User: A loop tryptophan, set between two prolines, marks a site on 6-carboxy-5,6,7,8-tetrahydropterin synthase from Planctomycetota.

The target is: MNISEKFEFAATHTLWNSKFTPEKNFELFGKCANPTGHGHNYVIEVVLNVPADYPWPGIGAIEKIIDENFISLVDHKNLNLDVPDFKTLNPTVENIAVVAWRKLTPALAPGLLDRINVWETDKTYCSYNGS

The starting nanobody is: QVQLQESGGGLVQAGGSLRLSCVASGRTSGLALSVWFRQAPGKERKFVAAILGSVPDYAESVKGRFTISRDNAKNTVHLQMNSLKPEDTAVYYCHSFDALDRASYWGKGTQVTVSS

Modelled complex:
């Protein structure tokens, strides 16, 4: 059986218009005009292979692993500066999904993680299953 | 393919301690998550504690009193139960899930009785 859980996190990258003063950029973009980044509210969906007798009581341990091994590392962070994986990868929605897969796969049991879906906006997402 | 055997149950007075063990045998390479459940007479089976790798999780009713741990060398999961209460009286079941086979395995259960 597959189940999924959605998690939200807020993370930043830089948004800046060089045609505006620093004061104008702050007025228009607020926190996102900070030279170190601007934010999105991401949604990550973690799709799991679980026993057919849902609700599966093991899900609480899995949720804790997802939080400790991914969510807490990216939430309220600048992806470029605070997350080492993004020193060699652009923090695109696709690469966020790849990094989530890489961090969660070894932290979860073989076969538990089925798929990662990540939304950067309500219209733009990536779906990744390790291939 | 996998067999689970619980041990360490018994009769104990309130405030006492017990240590449960669950030994796995057979094809254990796909087992990832180990879970303790309990079932009181006439009630539904309830979650007690889980461990995935070294990451534990607990039911609220047992937090601070119970500790789950794993001994990978012996394919054994332990439940250390301290500060036992009469409401902890139940049959305790070991459960493991193999996500590659998508199969659940259950032990036969061990009785824990806490007298007042």
């Amino acid at each position: 059986m597959n189940i999924s859980e959605k998690f939200e996190f807020a993370a930043t990258h830089t948004l800046w218009n060089s045609k505006f003063t620093p004061e104008k950029n702050f007025e228009l973009f607020g926190k996102c005009a900070n030279p170190t980044g601007h934010g999105h509210n991401y949604v990550i969906e973690v799709v799991l292979n679980v026993p057919a007798d849902y609700p599966w009581p093991g899900i609480g341990a899995i949720e804790k692993i997802i939080d400790e091994n991914f969510i807490s590392l990216v939430d309220h962070k600048n992806l470029n500066l605070d997350v080492p994986d993004f020193k060699t990868l652009n923090p695109t929605v696709e690469n966020i999904a790849v990094v989530a897969w890489r961090k969660l796969t070894p932290a979860l049991a073989p076969g538990l993680l089925d798929r990662i879906n990540v939304w950067e906006t309500d219209k733009t997402y990536c779906s990744y299953n390790g291939s | 393919q996998v067999q689970l055997q619980e041990s360490g149950g018994g009769l104990v007075q309130a405030g006492g301690s017990l240590r449960l063990s669950c030994v796995a045998s057979g094809r254990t390479s796909g087992l990832a998550l180990s879970v303790w459940f309990r079932q009181a007479p006439g009630k539904e089976r309830k979650f007690v504690a889980a461990i995935l790798g070294s990451v534990p999780d607990y039911a609220e009713s047992v937090k601070g009193r119970f500790t789950i741990s794993r001994d990978n060398a012996k394919n054994t999961v332990h439940l250390q139960m301290n500060s036992l209460k009469p409401e902890d009286t139940a049959v305790y079941y070991c459960h493991s899930f193999d996500a590659l086979d998508r199969a659940s395995y259950w032990g036969k259960g061990t009785q824990v009785t806490v007298s007042s």

How do they meet, numbering each chain sequentially?

Model: Every structure and binding effect here is computed rather than measured. The binder's Leu33 and Phe97 rest against that tryptophan, target Trp56. CDR2 covers the target helix around Lys64, while CDR3 reaches the target loops around Pro51 and Pro110.

User: For the first trial, classify the effect of tyrosine in place of binder Ser104.

Model: Predicted binding is about unchanged. Serine grazes target Pro51 and Asp53, whereas tyrosine lies against Pro51 and Tyr54. The pose shifts and trades contacts elsewhere, perhaps cancelling the gain. The starting design remains the running best.

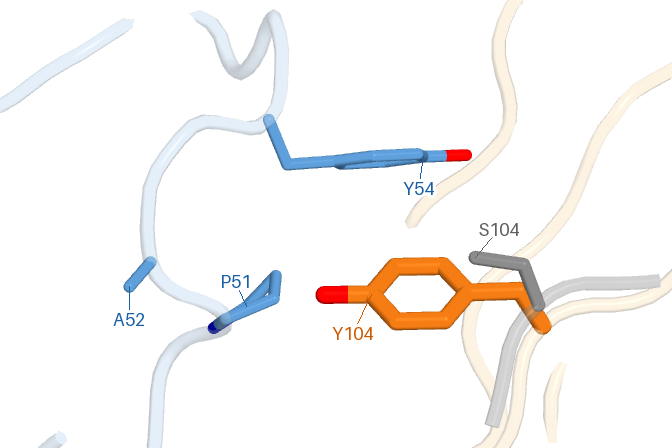
Tyrosine (orange) in place of Ser104 (gray) near target Pro51 and Tyr54 (blue), with the old binder laid onto the new pose. Only one of the repeated predictions is pictured each time, with dashes for its possible hydrogen bonds; the discussion ignores those that don't recur across predictions.

User: Is alanine in place of binder Gly53 an improvement or a liability?

Model: It is a predicted improvement and is carried forward. Neither residue steadily touches the target, so the effect may come through stiffening of CDR2. Elsewhere, binder His95 gains target Pro55, and binder Phe97 gains target Tyr54.

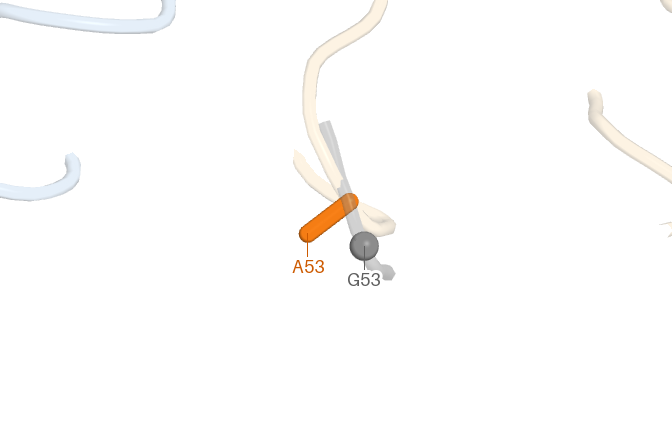
Alanine in place of Gly53, with no target residue close enough to draw.

User: Are serine in place of binder Leu52, leucine in place of Phe97 and serine in place of Ala99 likely to hurt?

Model: Yes, predicted binding falls sharply, and the running best stands. No reliable pose emerges. The original residues cover target Ile62 and Ile65, the patch around Val50, and Gly111 and Leu112, respectively. Reduced hydrophobic surface is a plausible cause, but no single substitution can be blamed.

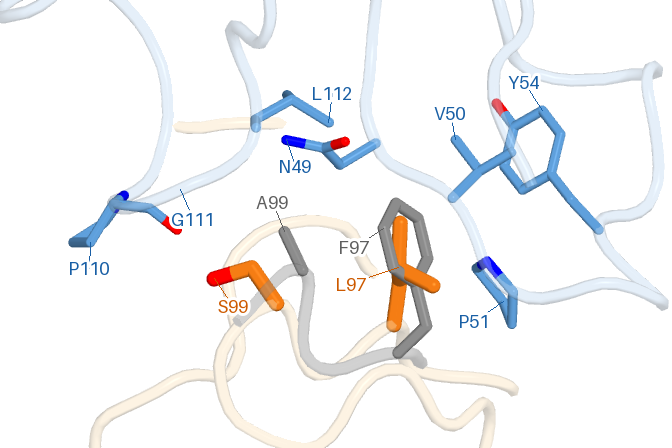
Leucine in place of Phe97 and serine in place of Ala99, laid onto the earlier pose near target Val50, Tyr54 and Leu112.

User: Do glutamine in place of binder Asp57, tryptophan in place of His95 and arginine in place of Phe97 enhance binding?

Model: No, they greatly reduce predicted binding and are dropped. The variant cannot be placed with confidence. It removes the charge that pairs with target Lys64, adds bulk beside target Pro55 and puts a charge where phenylalanine meets a largely nonpolar patch. Any of these could contribute.

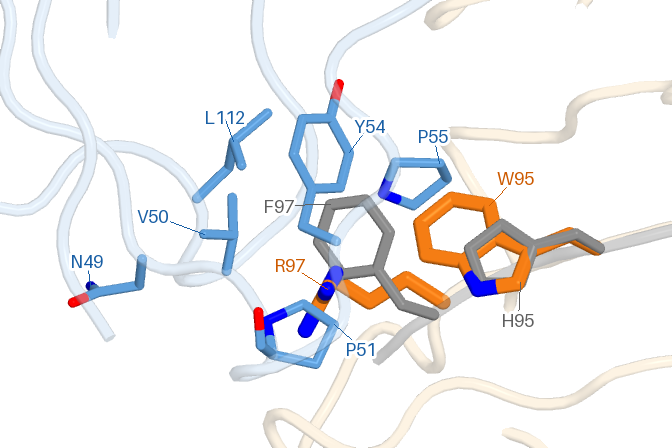
Arginine in place of Phe97 and tryptophan in place of His95, laid onto the earlier pose near target Pro51, Tyr54 and Pro55.

User: Which direction does binding move with alanine in place of binder Asp57?

Model: Steeply downward in the prediction, so aspartate stays. It forms a salt bridge with target Lys64 and a hydrogen bond to the target's Gly60 backbone. Alanine can make neither and instead touches target Pro57. This pose seems to depend on those polar links.

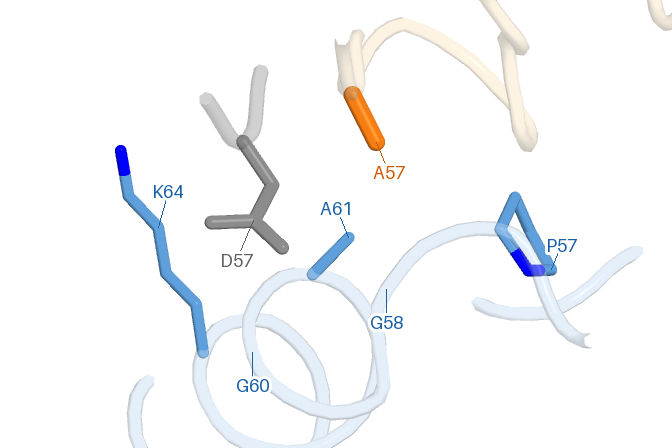
Alanine in place of Asp57, near target Pro57, Gly60 and Lys64.

User: Classify the effect of isoleucine in place of binder Leu33.

Model: Predicted binding increases, giving a new running best. Leucine touches target Tyr54 and Gly58, while isoleucine, branching nearer the backbone, meets Tyr54 and Trp56. The pose shifts, bringing binder Phe47 and Ala50 against the same tryptophan, and better coverage of that ring may explain the gain. Binder Asp57 now hydrogen-bonds to it too, leaving its salt bridge behind.

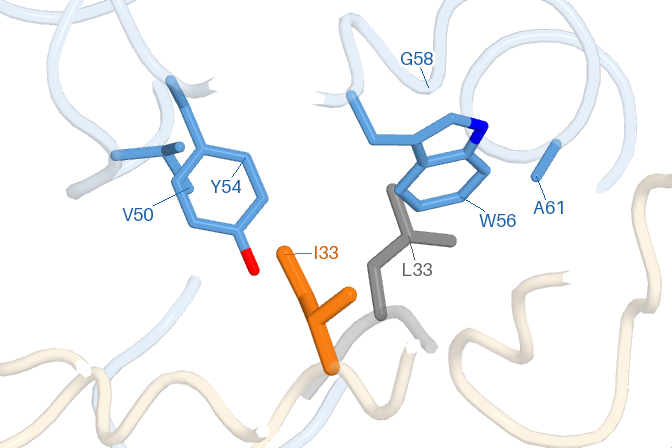
Isoleucine in place of Leu33, near target Tyr54, Trp56 and Gly58.

User: Does alanine in place of binder Gly30 help, or is it a liability?

Model: It is a predicted liability, so glycine stays. Glycine brushes target Pro110, while alanine has no stable contact. Binder Ile33 loses target Tyr54, and binder Phe47 loses target Trp56. CDR1 may need glycine's backbone freedom here.

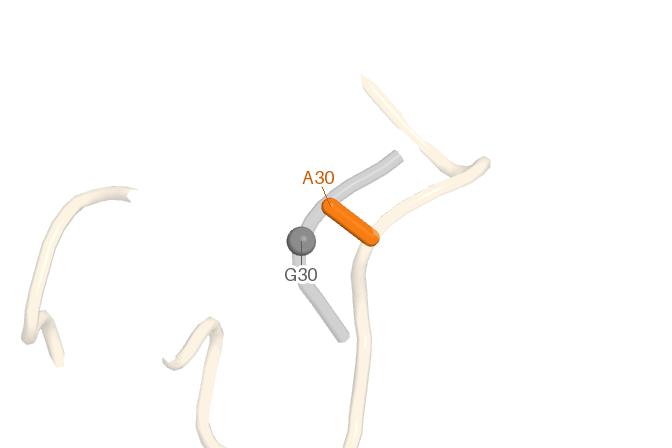
Alanine in place of Gly30, with no target residue close enough to draw.

User: Is asparagine in place of binder Ser104 likely to hurt?

Model: Yes, it is expected to weaken binding and is not kept. Serine only skims target Tyr54, whereas asparagine touches target Pro51 and hydrogen-bonds to Asp53. However, binder Phe47, Ala50 and Leu52 all lose target Trp56, which may outweigh the new contacts.

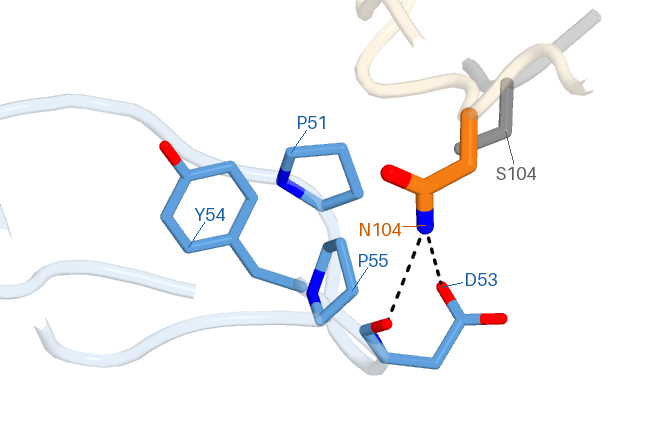
Asparagine in place of Ser104, near target Pro51, Asp53 and Tyr54.

User: Do isoleucine in place of binder Ala50, tryptophan in place of Phe97 and isoleucine in place of Arg102 enhance binding?

Model: No, predicted binding is far weaker, and the running best stands. In a shifted pose, binder position 50 leaves target Trp56 for Tyr54 and Gly58. The new tryptophan bonds to the target's Asn49 backbone but loses Tyr54, and arginine's hydrogen bonds to target Met1, Asn2 and Asn49 vanish. The trial cannot separate these effects.

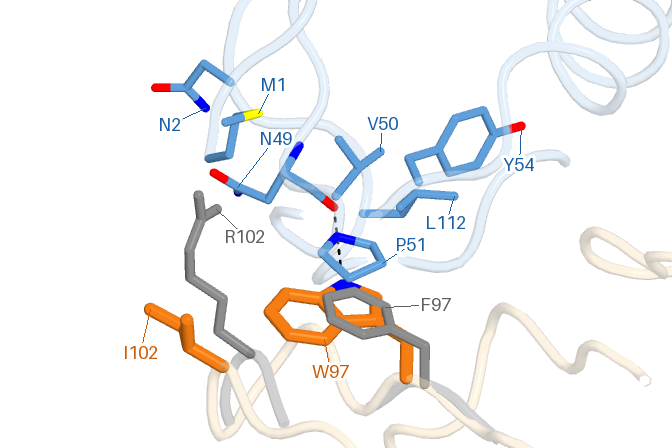
Tryptophan in place of Phe97 and isoleucine in place of Arg102, near target Asn2, Asn49 and Pro51.

User: Which way does binding move with tyrosine in place of binder Arg102?

Model: It stays roughly flat in the prediction, so arginine remains. Tyrosine keeps the hydrogen bond to target Asn2 and lies along Asn49, Val50 and Pro51. That packing may offset the lost bonds to target Met1 and Asn49.

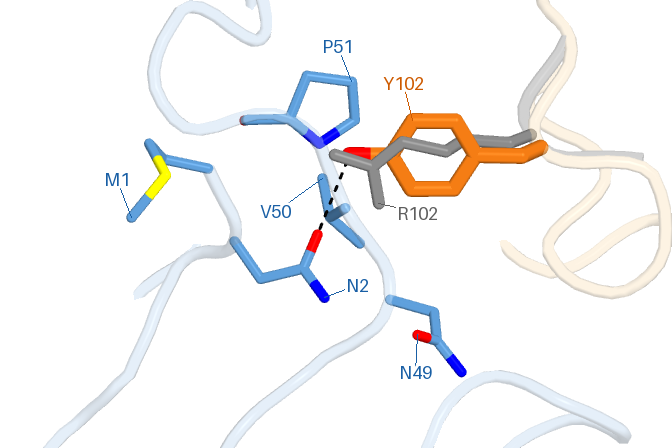
Tyrosine in place of Arg102, near target Asn2, Asn49 and Pro51.

User: Classify the effect of glycine in place of binder Ala32.

Model: Computed binding is essentially unchanged, and alanine stays. Its methyl group touches target Leu112, while glycine only grazes target Ala109, suggesting that this small contact contributes little.

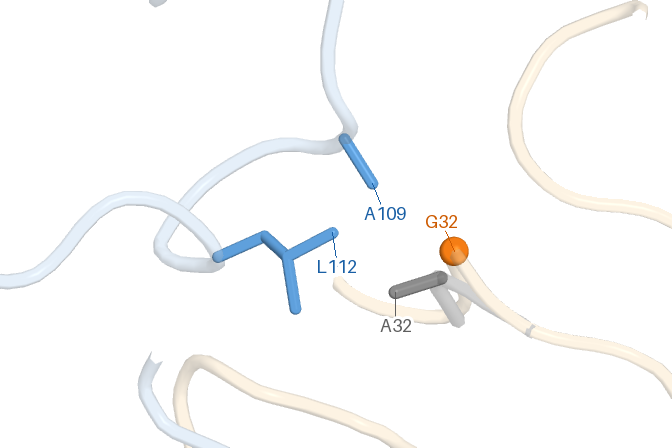
Glycine in place of Ala32, near target Ala109 and Leu112.

User: Are phenylalanine in place of binder Val55, valine in place of Ala99 and aspartate in place of Ser104 an improvement or a liability?

Model: Together they are a severe predicted liability and are discarded. In the running best, Val55 fits against target Ala61, Lys64 and Ile65, and binder Ala99 against target Gly111 and Leu112. Larger side chains might crowd these spots, and aspartate might repel target Asp53, but there is no dependable pose to settle the cause.

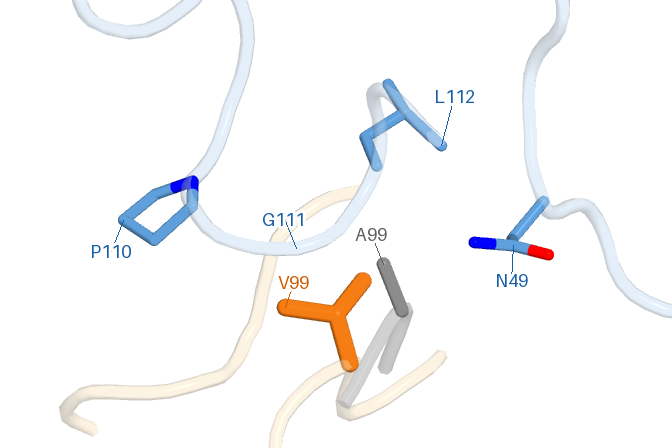
Valine in place of Ala99, near target Asn49, Gly111 and Leu112.

User: Are isoleucine in place of binder Leu31, threonine in place of Asp57 and tyrosine in place of Phe97 likely to hurt?

Model: No, they are predicted to help, and all enter the running best. Isoleucine, like leucine, hardly reaches target Ala109. Threonine trades aspartate's hydrogen bond to target Trp56 for contact with target Pro57. Tyrosine keeps the ring against target Val50, Pro51 and Tyr54 and adds a hydrogen bond to the Asn49 backbone. That is an appealing explanation, but no variant isolates it.

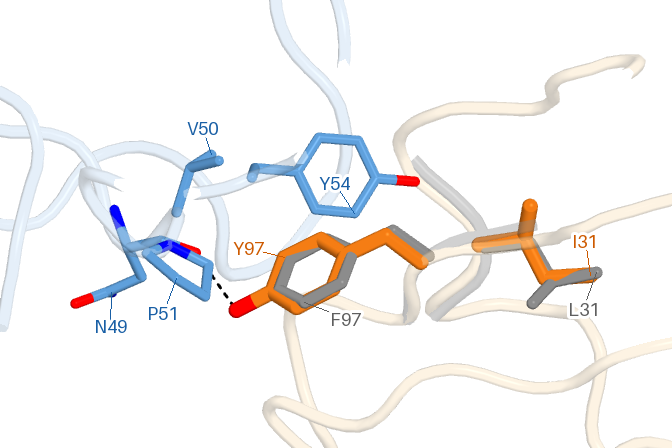
Tyrosine in place of Phe97 and isoleucine in place of Leu31, with target Asn49, Val50, Pro51 and Tyr54.

User: Does threonine in place of binder Tyr97 enhance binding?

Model: No, modelled binding drops greatly, so tyrosine stays. The variant has no trustworthy pose. Threonine retains a hydroxyl but is probably too short to span target Asn49, Val50, Pro51 and Tyr54 as the ring does.

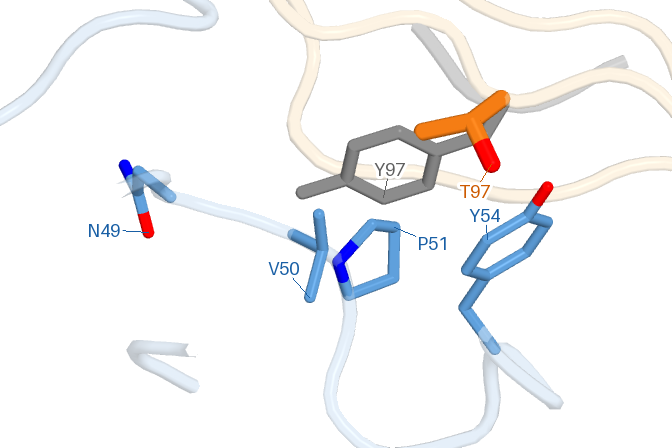
Threonine in place of Tyr97, near target Asn49, Val50, Pro51 and Tyr54.

User: Which direction does binding move with isoleucine in place of binder Gly30?

Model: Downward in the prediction, so glycine remains. Isoleucine makes fuller contact with target Pro110, but binder Ala32, Ile33 and Thr57 lose target Leu112, Val50 and Pro57, respectively. As with alanine, a side chain here may disturb how the loop sits.

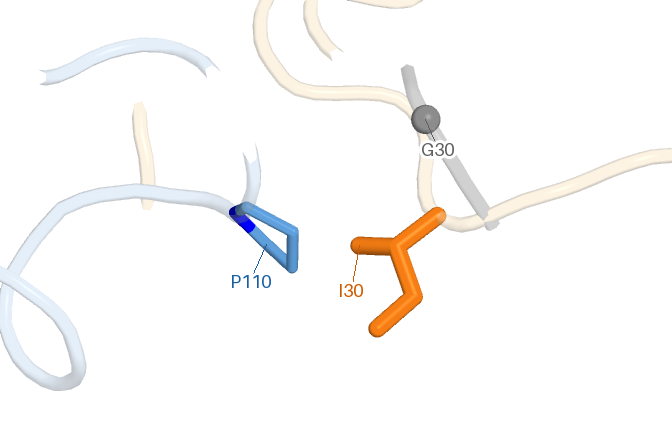
Isoleucine in place of Gly30, near target Pro110.

User: Which design is best overall?

Model: The one carrying Ile31, Ile33, Ala53, Thr57 and Tyr97, which is predicted to bind far better than the start, with a confidently modelled interface.

Its sequence is: QVQLQESGGGLVQAGGSLRLSCVASGRTSGIAISVWFRQAPGKERKFVAAILASVPTYAESVKGRFTISRDNAKNTVHLQMNSLKPEDTAVYYCHSYDALDRASYWGKGTQVTVSS

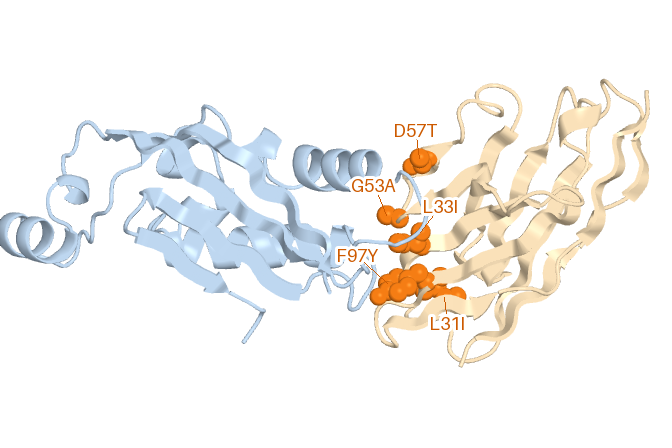
The final complex, with the target pale blue, the binder pale orange and side chains that differ from the start as orange spheres.

User: What does this target want from a binder?

Model: The predictions favor hydrophobic coverage of the target loop from Val50 to Pro57. Binder position 97 suits tyrosine or phenylalanine, and position 33 suits isoleucine, which joins binder Phe47 and Leu52 around target Trp56. Compact binder Val55 and Ala99 meet the target's helix and its Gly111 loop, though neither is tested alone.

At binder position 102, arginine and tyrosine both serve, offering reach and hydrogen bonding. Binder position 57 appears to depend on the pose: aspartate far outperforms alanine in the earlier one, while threonine is accommodated later. For the binder's loops, the predictions favor alanine at 53 and glycine at 30.

They argue against removing the ring at binder position 97, and against gaining peripheral contacts at the expense of packing around target Trp56.